# A minibinder against endonuclease NucS

Target, endonuclease NucS: MIKKNEVAHYEEITAFIEAQLKSNFLIKKKSDISLYWKSGELTSKIKELISEHPQKCACLQAFSRNTPPLNLDIFGVVTDGKKFEIVIIEVKLRENVGLAEWSQLLGYCVVSDAKFGLLVNIDAGASSRLSNILVSEIDASKVIRIKANGKEAVHFLGLMQWNTVTKNFEYSNLGQVWSISALSEMLIGQFP

Starting binder: MKRRLYRPTITESPDGKKYRLELEVIITDLDTGSETTEPFEVEFSASGNLSELAEAFKKFFSR

The predicted pose of the binder on its target:
């Protein structure tokens, strides 16, 4: 039996999410919002996007000079050419995901200034402890950040299970970002 | 035992290089229904895979 690793699923998960988001962007007449996915070291991958898509990603120049040294499973840049938002997707292949994985996602979103984060486990869900927390306390997936300049930022997290047979997310999604439809509406709301 | 995380808040240091996570943990004894509240806090920096944060969570919730 051949073991699959997490990386083998990045393309199918990314393609599904992109198709859903782009469909909703078109329906809401937001076709000027572009979506670019990368995998790997944040700084170098942001610089690749600026080179590959100068018209849409030039607004990332200042950000690219101040990014932390993070290696991310998947991240997306959502941009209209003037403003951008970052979506982080951490993909796990675990019997279950727990608070260690959740806290890592939380930290990644905060230090990278990514407004949205998803913890995705492949063909399995979260531990009982993590699931109970997210069901009981929706605010556990809403992180309030007090920046050095005193301004507030908010980060929204979600927990999702990817089904490799159906090529879809399960219905038992948790947290503030409980579906790709919810992510789409929240992203659309970030752009005029 | 049932644990709830209440209102996670991050504060950045003035130089923007360190972060402090604060939250309250509400622990419910499912046998008696009594609740206790315990503060949880950890400082971490934007380096590596954020192992400081993950390790603090693992230690706290393995108790």
């Amino acid at each position: 039996m051949i073991k699959k690793n997490e990386v083998a699923h990045y393309e199918e998960i990314t393609a599904f999410i992109e198709a859903q988001l782009k469909s909703n962007f078109l329906i809401k007449k937001k076709s000027d919002i572009s979506l670019y996915w990368k995998s790997g070291e944040l700084t170098s991958k942001i610089k690749e996007l600026i080179s590959e898509h100068p018209q849409k990603c030039a607004c990332l120049q200042a950000f690219s000079r101040n990014t932390p040294p993070l290696n991310l499973d998947i991240f997306g840049v959502v941009t209209d050419g003037k403003k951008f938002e970052i979506v982080i997707i951490e993909v796990k292949l675990r019997e279950n995901v727990g608070l260690a994985e959740w806290s890592q996602l939380l930290g990644y979103c905060v230090v990278s200034d990514a407004k949205f984060g998803l913890l995705v486990n492949i063909d399995a869900g979260a531990s009982s402890r993590l699931s109970n927390i997210l069901v009981s306390e929706i605010d556990a997936s809403k992180v309030i950040r007090i920046k050095a300049n005193g301004k507030e930022a908010v980060h929204f997290l979600g927990l999702m299970q990817w089904n490799t047979v159906t090529k879809n997310f399960e219905y038992s999604n948790l947290g503030q970002v409980w579906s790709i439809s919810a992510l789409s509406e929240m992203l659309i709301g970030q752009f005029p | 035992m049932k644990r709830r995380l209440y209102r996670p808040t991050i504060t950045e240091s003035p130089d923007g290089k360190k972060y402090r996570l604060e939250l309250e943990v509400i622990i419910t004894d499912l046998d008696t229904g009594s609740e206790t509240t315990e503060p949880f806090e950890v400082e971490f920096s934007a380096s590596g895979n954020l192992s400081e944060l993950a390790e603090a969570f693992k230690k706290f919730f393995s108790r």

All structures and effects on binding were computed, not measured.

## Strand pairing and the binder's helix

The first step put valine in place of the binder's Glu12 and leucine in place of its Ala54, and predicted affinity fell sharply. Glu12, on strand 2, had formed a salt bridge with target Arg145 and hydrogen bonds to the backbone of Ile146 and Ala148. Ala54, on the helix, had only grazed target Ala100 and Ser103. The variant could not be placed reliably, and the two mutations' effects could not be separated. The starting design remained the reference.

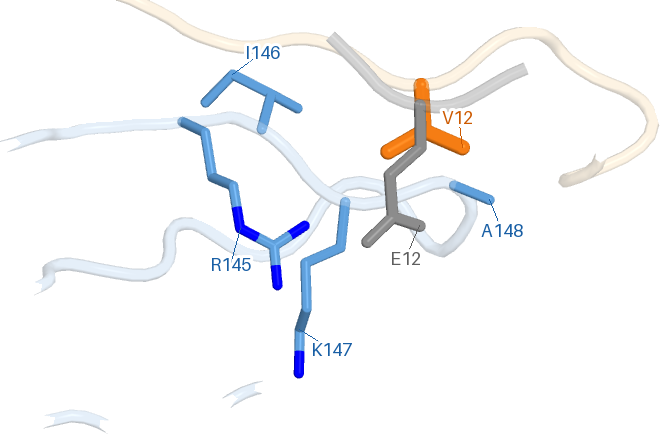
Valine (new, orange) in place of Glu12 (old, gray), with target Arg145 to Ala148 in blue. Only one of the repeated predictions is pictured each time, with dashes for its possible hydrogen bonds; the discussion ignores those that don't recur across predictions.

The variant with glutamate in place of Ile10 was severely impaired in predicted binding. Ile10 had paired its backbone with target Ile144 and Ile146 while resting against Val110 and Arg145. No dependable pose emerged; a charge probably suited this partly nonpolar site poorly.

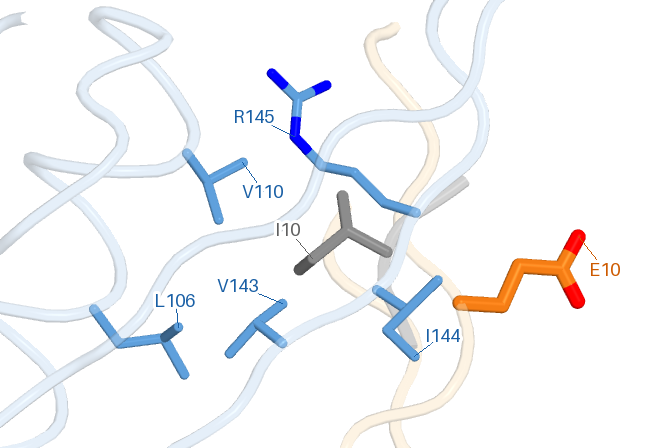
Glutamate in place of Ile10, near target Val110, Ile144 and Arg145.

The binder next received aspartate in place of Leu53, and weaker predicted binding followed. This helix leucine had lain against target Ser103. The variant's placement was uncertain, but burying a carboxylate there may have been costly.

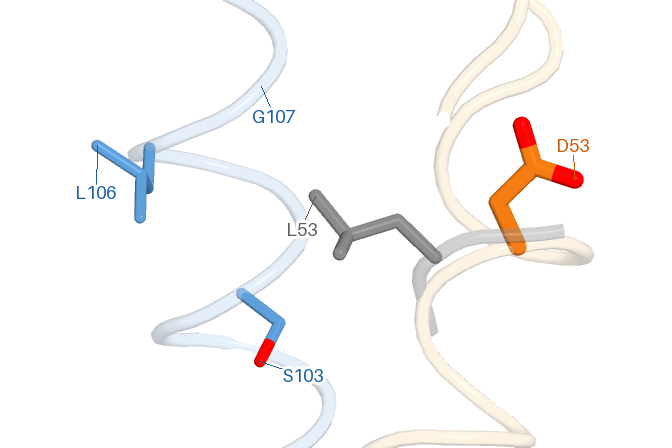
Aspartate in place of Leu53, near target Ser103, Leu106 and Gly107.

With phenylalanine installed in place of Glu12, the design was predicted to be a far inferior binder. Its contacts were unresolved, but an aromatic ring could not have reproduced the salt bridge to target Arg145.

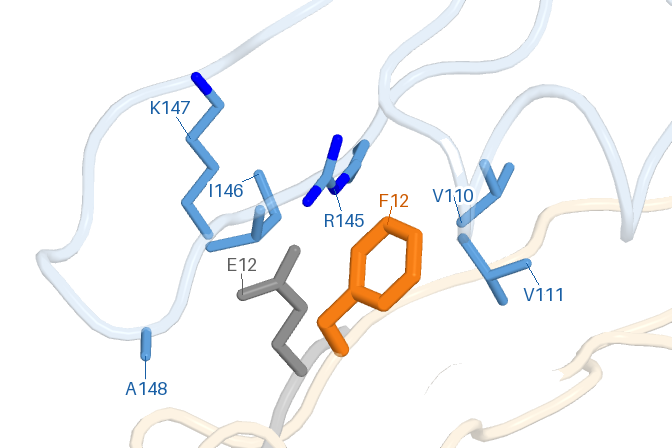
Phenylalanine in place of Glu12, laid onto the earlier pose beside target Arg145 to Ala148.

As a result of leucine in place of Glu12, much predicted affinity was lost, again without a trustworthy pose. Every nonpolar replacement here had fared badly, suggesting that the glutamate's polar contacts mattered.

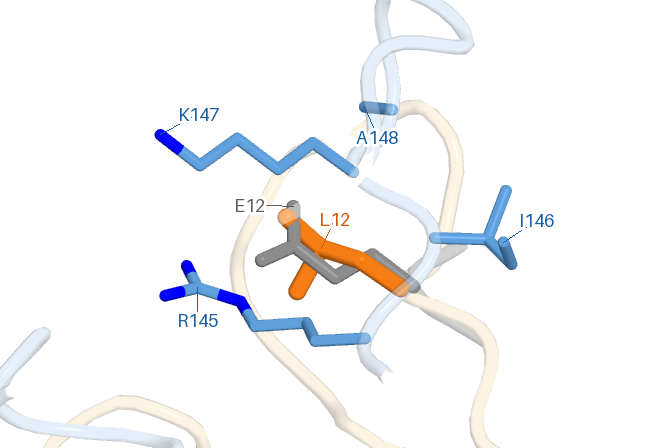
Leucine in place of Glu12, laid onto the earlier pose beside target Arg145 to Ala148.

## The loops and neighboring strands

Phenylalanine was put in place of Pro8, and computed affinity fell. This loop proline had nestled against target Ala140 and Val143, with a backbone hydrogen bond to Ile144. The new arrangement was unclear; proline's rigidity may have helped align the following strand.

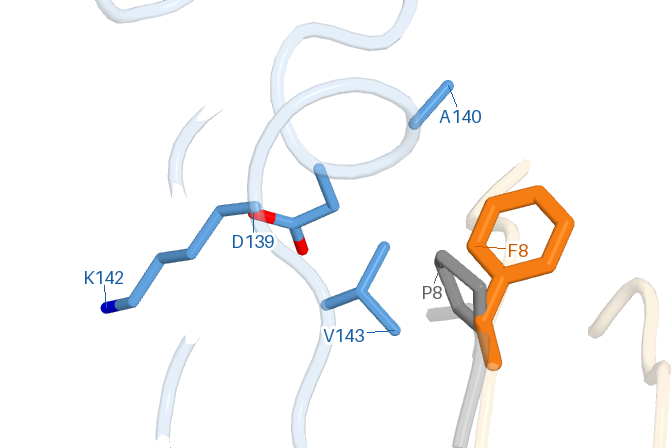
Phenylalanine in place of Pro8, near target Ala140 and Val143.

In predicted binding, the variant with methionine in place of Leu50 was improved. The loop leucine had touched target Gly107 and Tyr108. Methionine kept both and added Gln104 and Val111, while binder Ala54 gained packing against target Ala100 and Gln104. The longer, flexible side chain probably followed the target helix more closely. This variant became the reference.

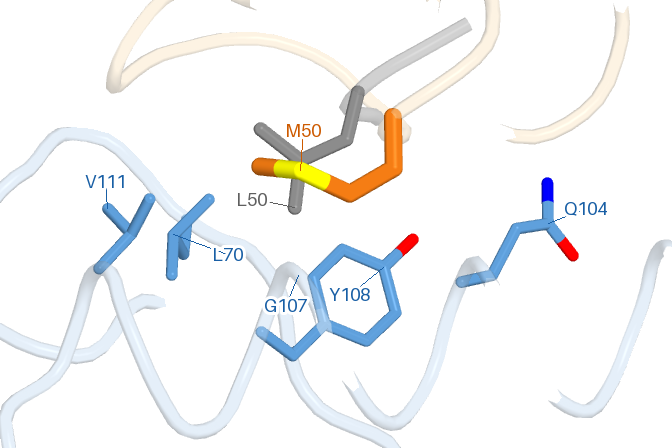
Methionine in place of Leu50, near target Gln104, Gly107, Tyr108 and Val111.

The next mutation was phenylalanine in place of Ile10, and a large predicted impairment followed. No reliable complex was obtained. The ring may have been too bulky for the space isoleucine had occupied beside target Val110 and Arg145.

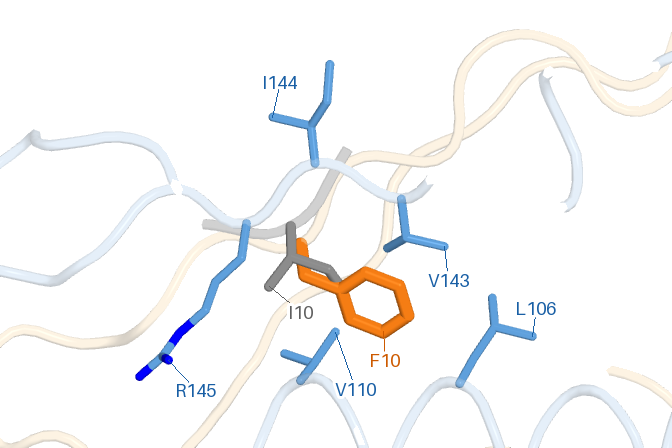
Phenylalanine in place of Ile10, near target Val110, Ile144 and Arg145.

With isoleucine in place of Ala46, the design was expected to bind far less well. The loop alanine had just brushed target Pro68, Pro69, Leu70 and Val111. Although the new contacts were unknown, that light touch perhaps left no room for a branched side chain.

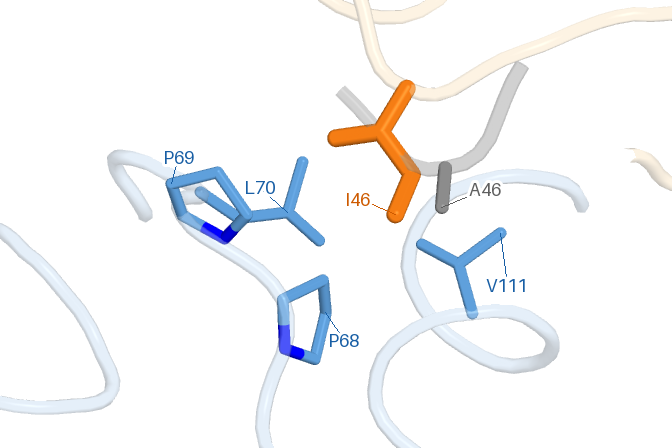
Isoleucine in place of Ala46, near target Pro68, Pro69, Leu70 and Val111.

As a result of leucine in place of Arg3, predicted affinity was gained. The arginine, on strand 1, had held its positive charge close to target Arg129. Leucine instead packed against Arg129 and Ile133, presumably exchanging repulsion for nonpolar contact. Leu3 joined Met50 in the reference.

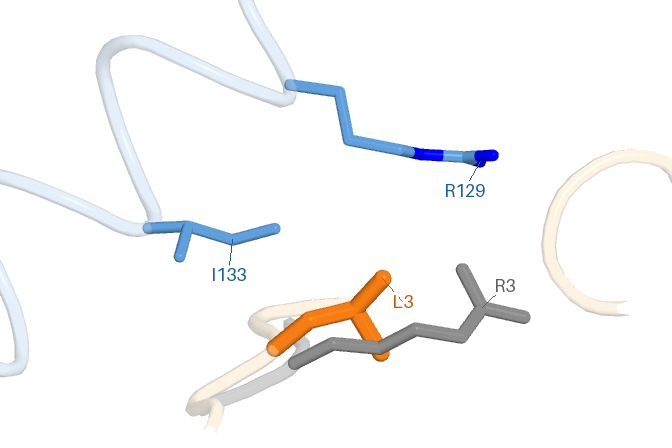
Leucine in place of Arg3, near target Arg129 and Ile133.

The binder was then modified with leucine in place of Ile10, and its modelled affinity dropped steeply. It adopted a different pose, in which Leu10 met target Leu99 and Ala100 and no longer paired with Ile144 and Ile146. Since leucine and isoleucine are isomers, shape was the likely cause: isoleucine branches at the β-carbon, which favors an extended strand.

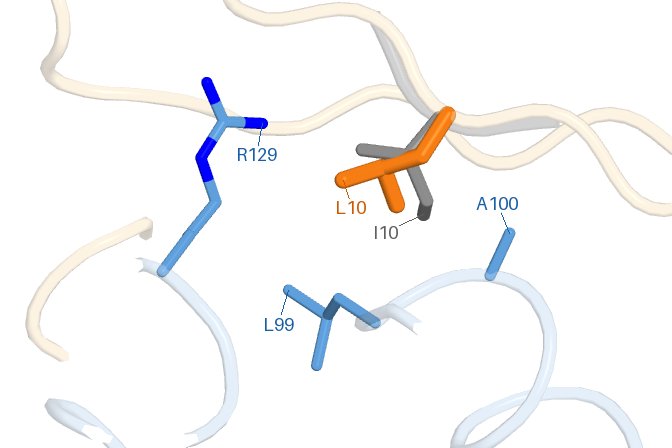
Leucine in place of Ile10, with the old binder laid onto the new pose near target Leu99, Ala100 and Arg129.

The variant with valine in place of Thr11 and leucine in place of Asn49 was impaired in predicted binding. On strand 2, Val11 touched target Ile146 as threonine had. In the loop, Leu49 traded a backbone hydrogen bond to target Gln104 for packing against Gly107 and Tyr108. Meanwhile, binder Phe44, Met50 and Ala54 lost contact with target Gly107, Val111 and Ala100, respectively. Leu49 may have crowded its neighbors, though neither mutation was tested alone.

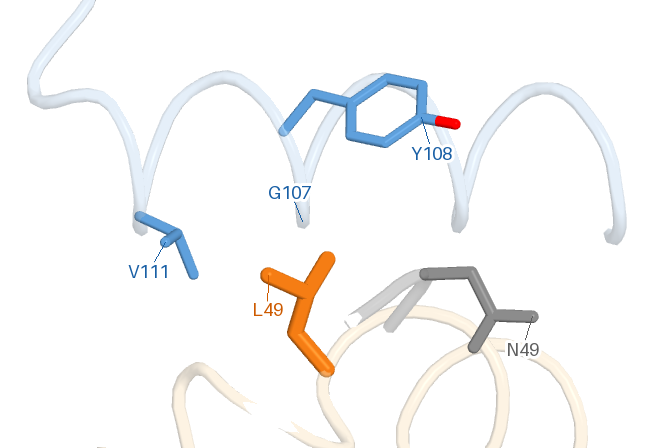
Leucine in place of Asn49, with the old binder laid onto the new pose near target Gly107, Tyr108 and Val111.

Strand 1 received tyrosine in place of Leu3 and arginine in place of Leu5, and much weaker predicted binding followed. Both leucines had covered target Ile133. Tyr3 instead hydrogen-bonded to the backbone of target Ser136, and Arg5 formed a salt bridge with target Glu137, while binder Arg4 lost its packing on those residues. The new polar contacts apparently did not repay the lost packing.

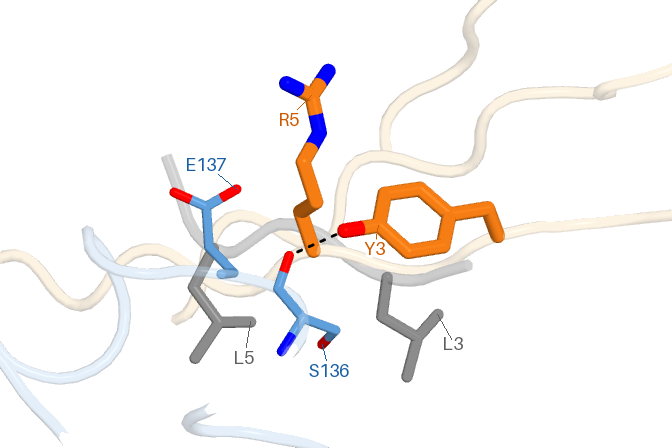
Tyrosine in place of Leu3 and arginine in place of Leu5, with the old binder laid onto the new pose near target Ser136 and Glu137.

## Along the target's helices

With valine in place of Ile10 and phenylalanine in place of Tyr19, the design was predicted to be a superior binder. Val10, also β-branched, gave up contact with target Arg145 but retained Val110 and the backbone pairing. Phe19, on strand 3, covered target Val110 and Val111 as tyrosine had. Binder Thr9 and Leu21 newly reached target Ile146 and Leu106, respectively. Trimming a methyl and a hydroxyl may have allowed a closer fit, but neither mutation could be credited alone. Both entered the reference.

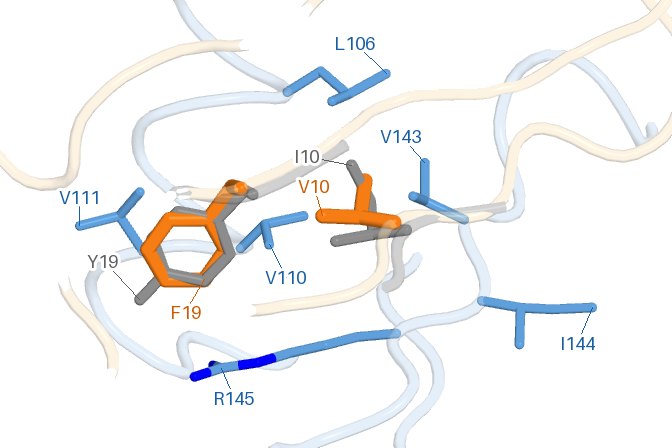
Valine in place of Ile10 and phenylalanine in place of Tyr19, near target Leu106, Val110 and Val111.

As a result of phenylalanine in place of Pro8 and leucine in place of Phe61, computed affinity declined. Phe8 kept proline's contacts and added target Leu106. On the helix, Leu61 still touched target Leu99 and Arg129 but lacked the backbone hydrogen bond to Arg129, and binder Arg4 and Thr9 lost packing. Phe8 had already been unfavorable alone, so Leu61's share was unclear.

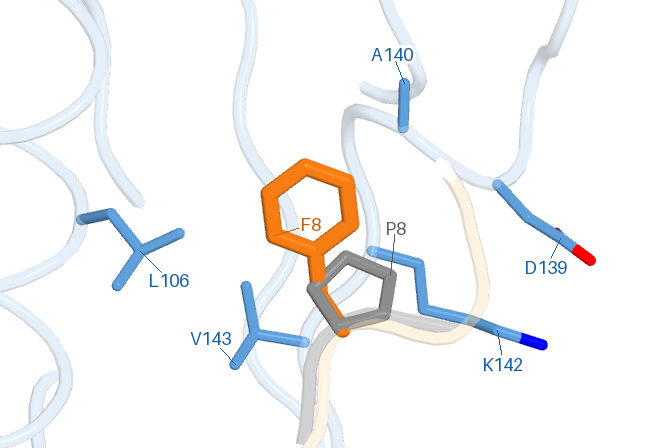
Phenylalanine in place of Pro8, near target Leu106, Ala140 and Val143.

Serine was put in place of Ala54, and predicted affinity held about steady. Both residues lay against target Ala100 and Gln104 and made a backbone hydrogen bond to Ser103. The small hydroxyl seemed to be tolerated without adding anything, and the reference kept alanine.

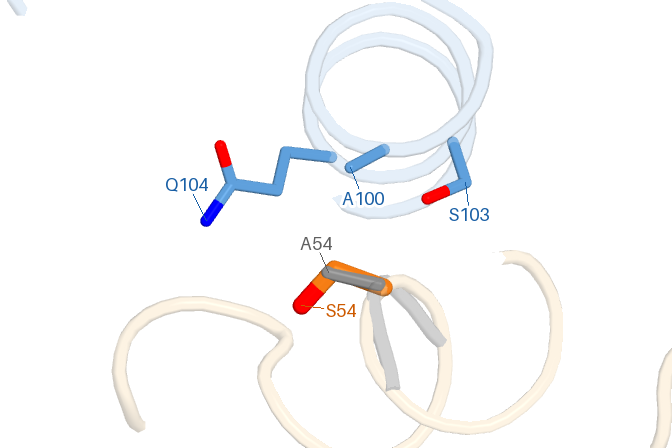
Serine in place of Ala54, near target Ala100, Ser103 and Gln104.

In modelled binding, the variant with arginine in place of Leu3 and aspartate in place of Leu53 was greatly impaired. No convincing pose was found. The step removed leucines that had touched target Arg129, Ile133 and Ser103, and each charged replacement had separately fared worse than leucine.

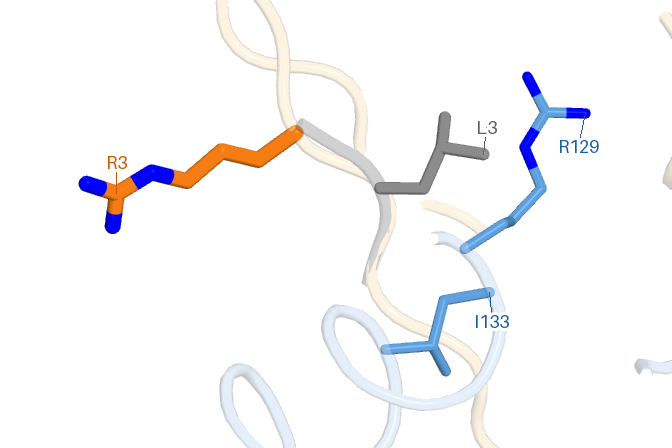
Arginine in place of Leu3, laid onto the earlier pose beside target Arg129 and Ile133.

With valine in place of Phe44, the design was expected to be a much poorer binder. The ring, on strand 4, had spanned target Gly107 and Val111, whereas valine scarcely reached Val111. Binder Arg7 gained contact with target Asp139, but binder Arg4, Thr11 and Ser47 lost packing. A large side chain was probably needed to fill the space over the target's glycine.

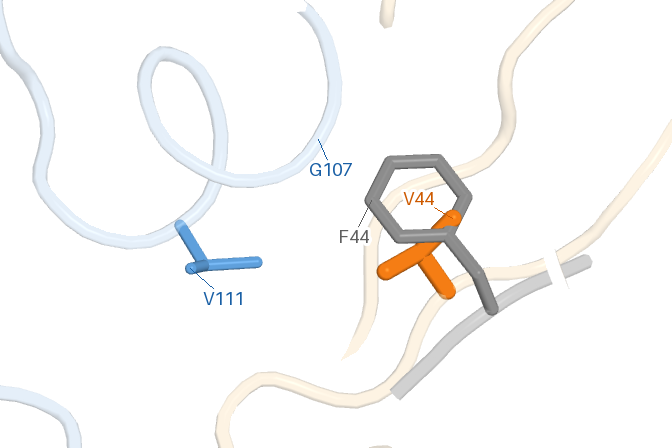
Valine in place of Phe44, near target Gly107 and Val111.

## The whole interface

The best design carried Leu3, Val10, Phe19 and Met50, and was predicted to bind far better than the start.

Its sequence: MKLRLYRPTVTESPDGKKFRLELEVIITDLDTGSETTEPFEVEFSASGNMSELAEAFKKFFSR

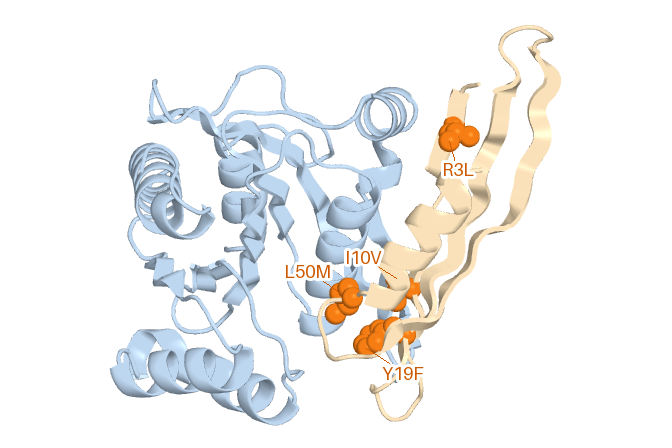
The final complex, with the target pale blue, the binder pale orange and the side chains that differ from the start as orange spheres.

The predictions favored a binder strand paired with target Ile144 and Ile146, supported by proline at position 8, a β-branched nonpolar residue at 10, and glutamate at 12 facing target Arg145. Against the target helix from Leu99 to Val111, they favored aromatic rings at binder positions 19 and 44, methionine at 50 and leucine at 53, with either alanine or serine at 54. Binder Phe57 and Phe61 completed that face. Leucines at binder positions 3 and 5 suited the patch around target Ile133.

The predictions disfavored nonpolar replacements for the binder's Glu12, positive charge at 3, negative charge at 10 or 53, leucine at 10, added bulk at 8, 10 or 46, and a small side chain at 44.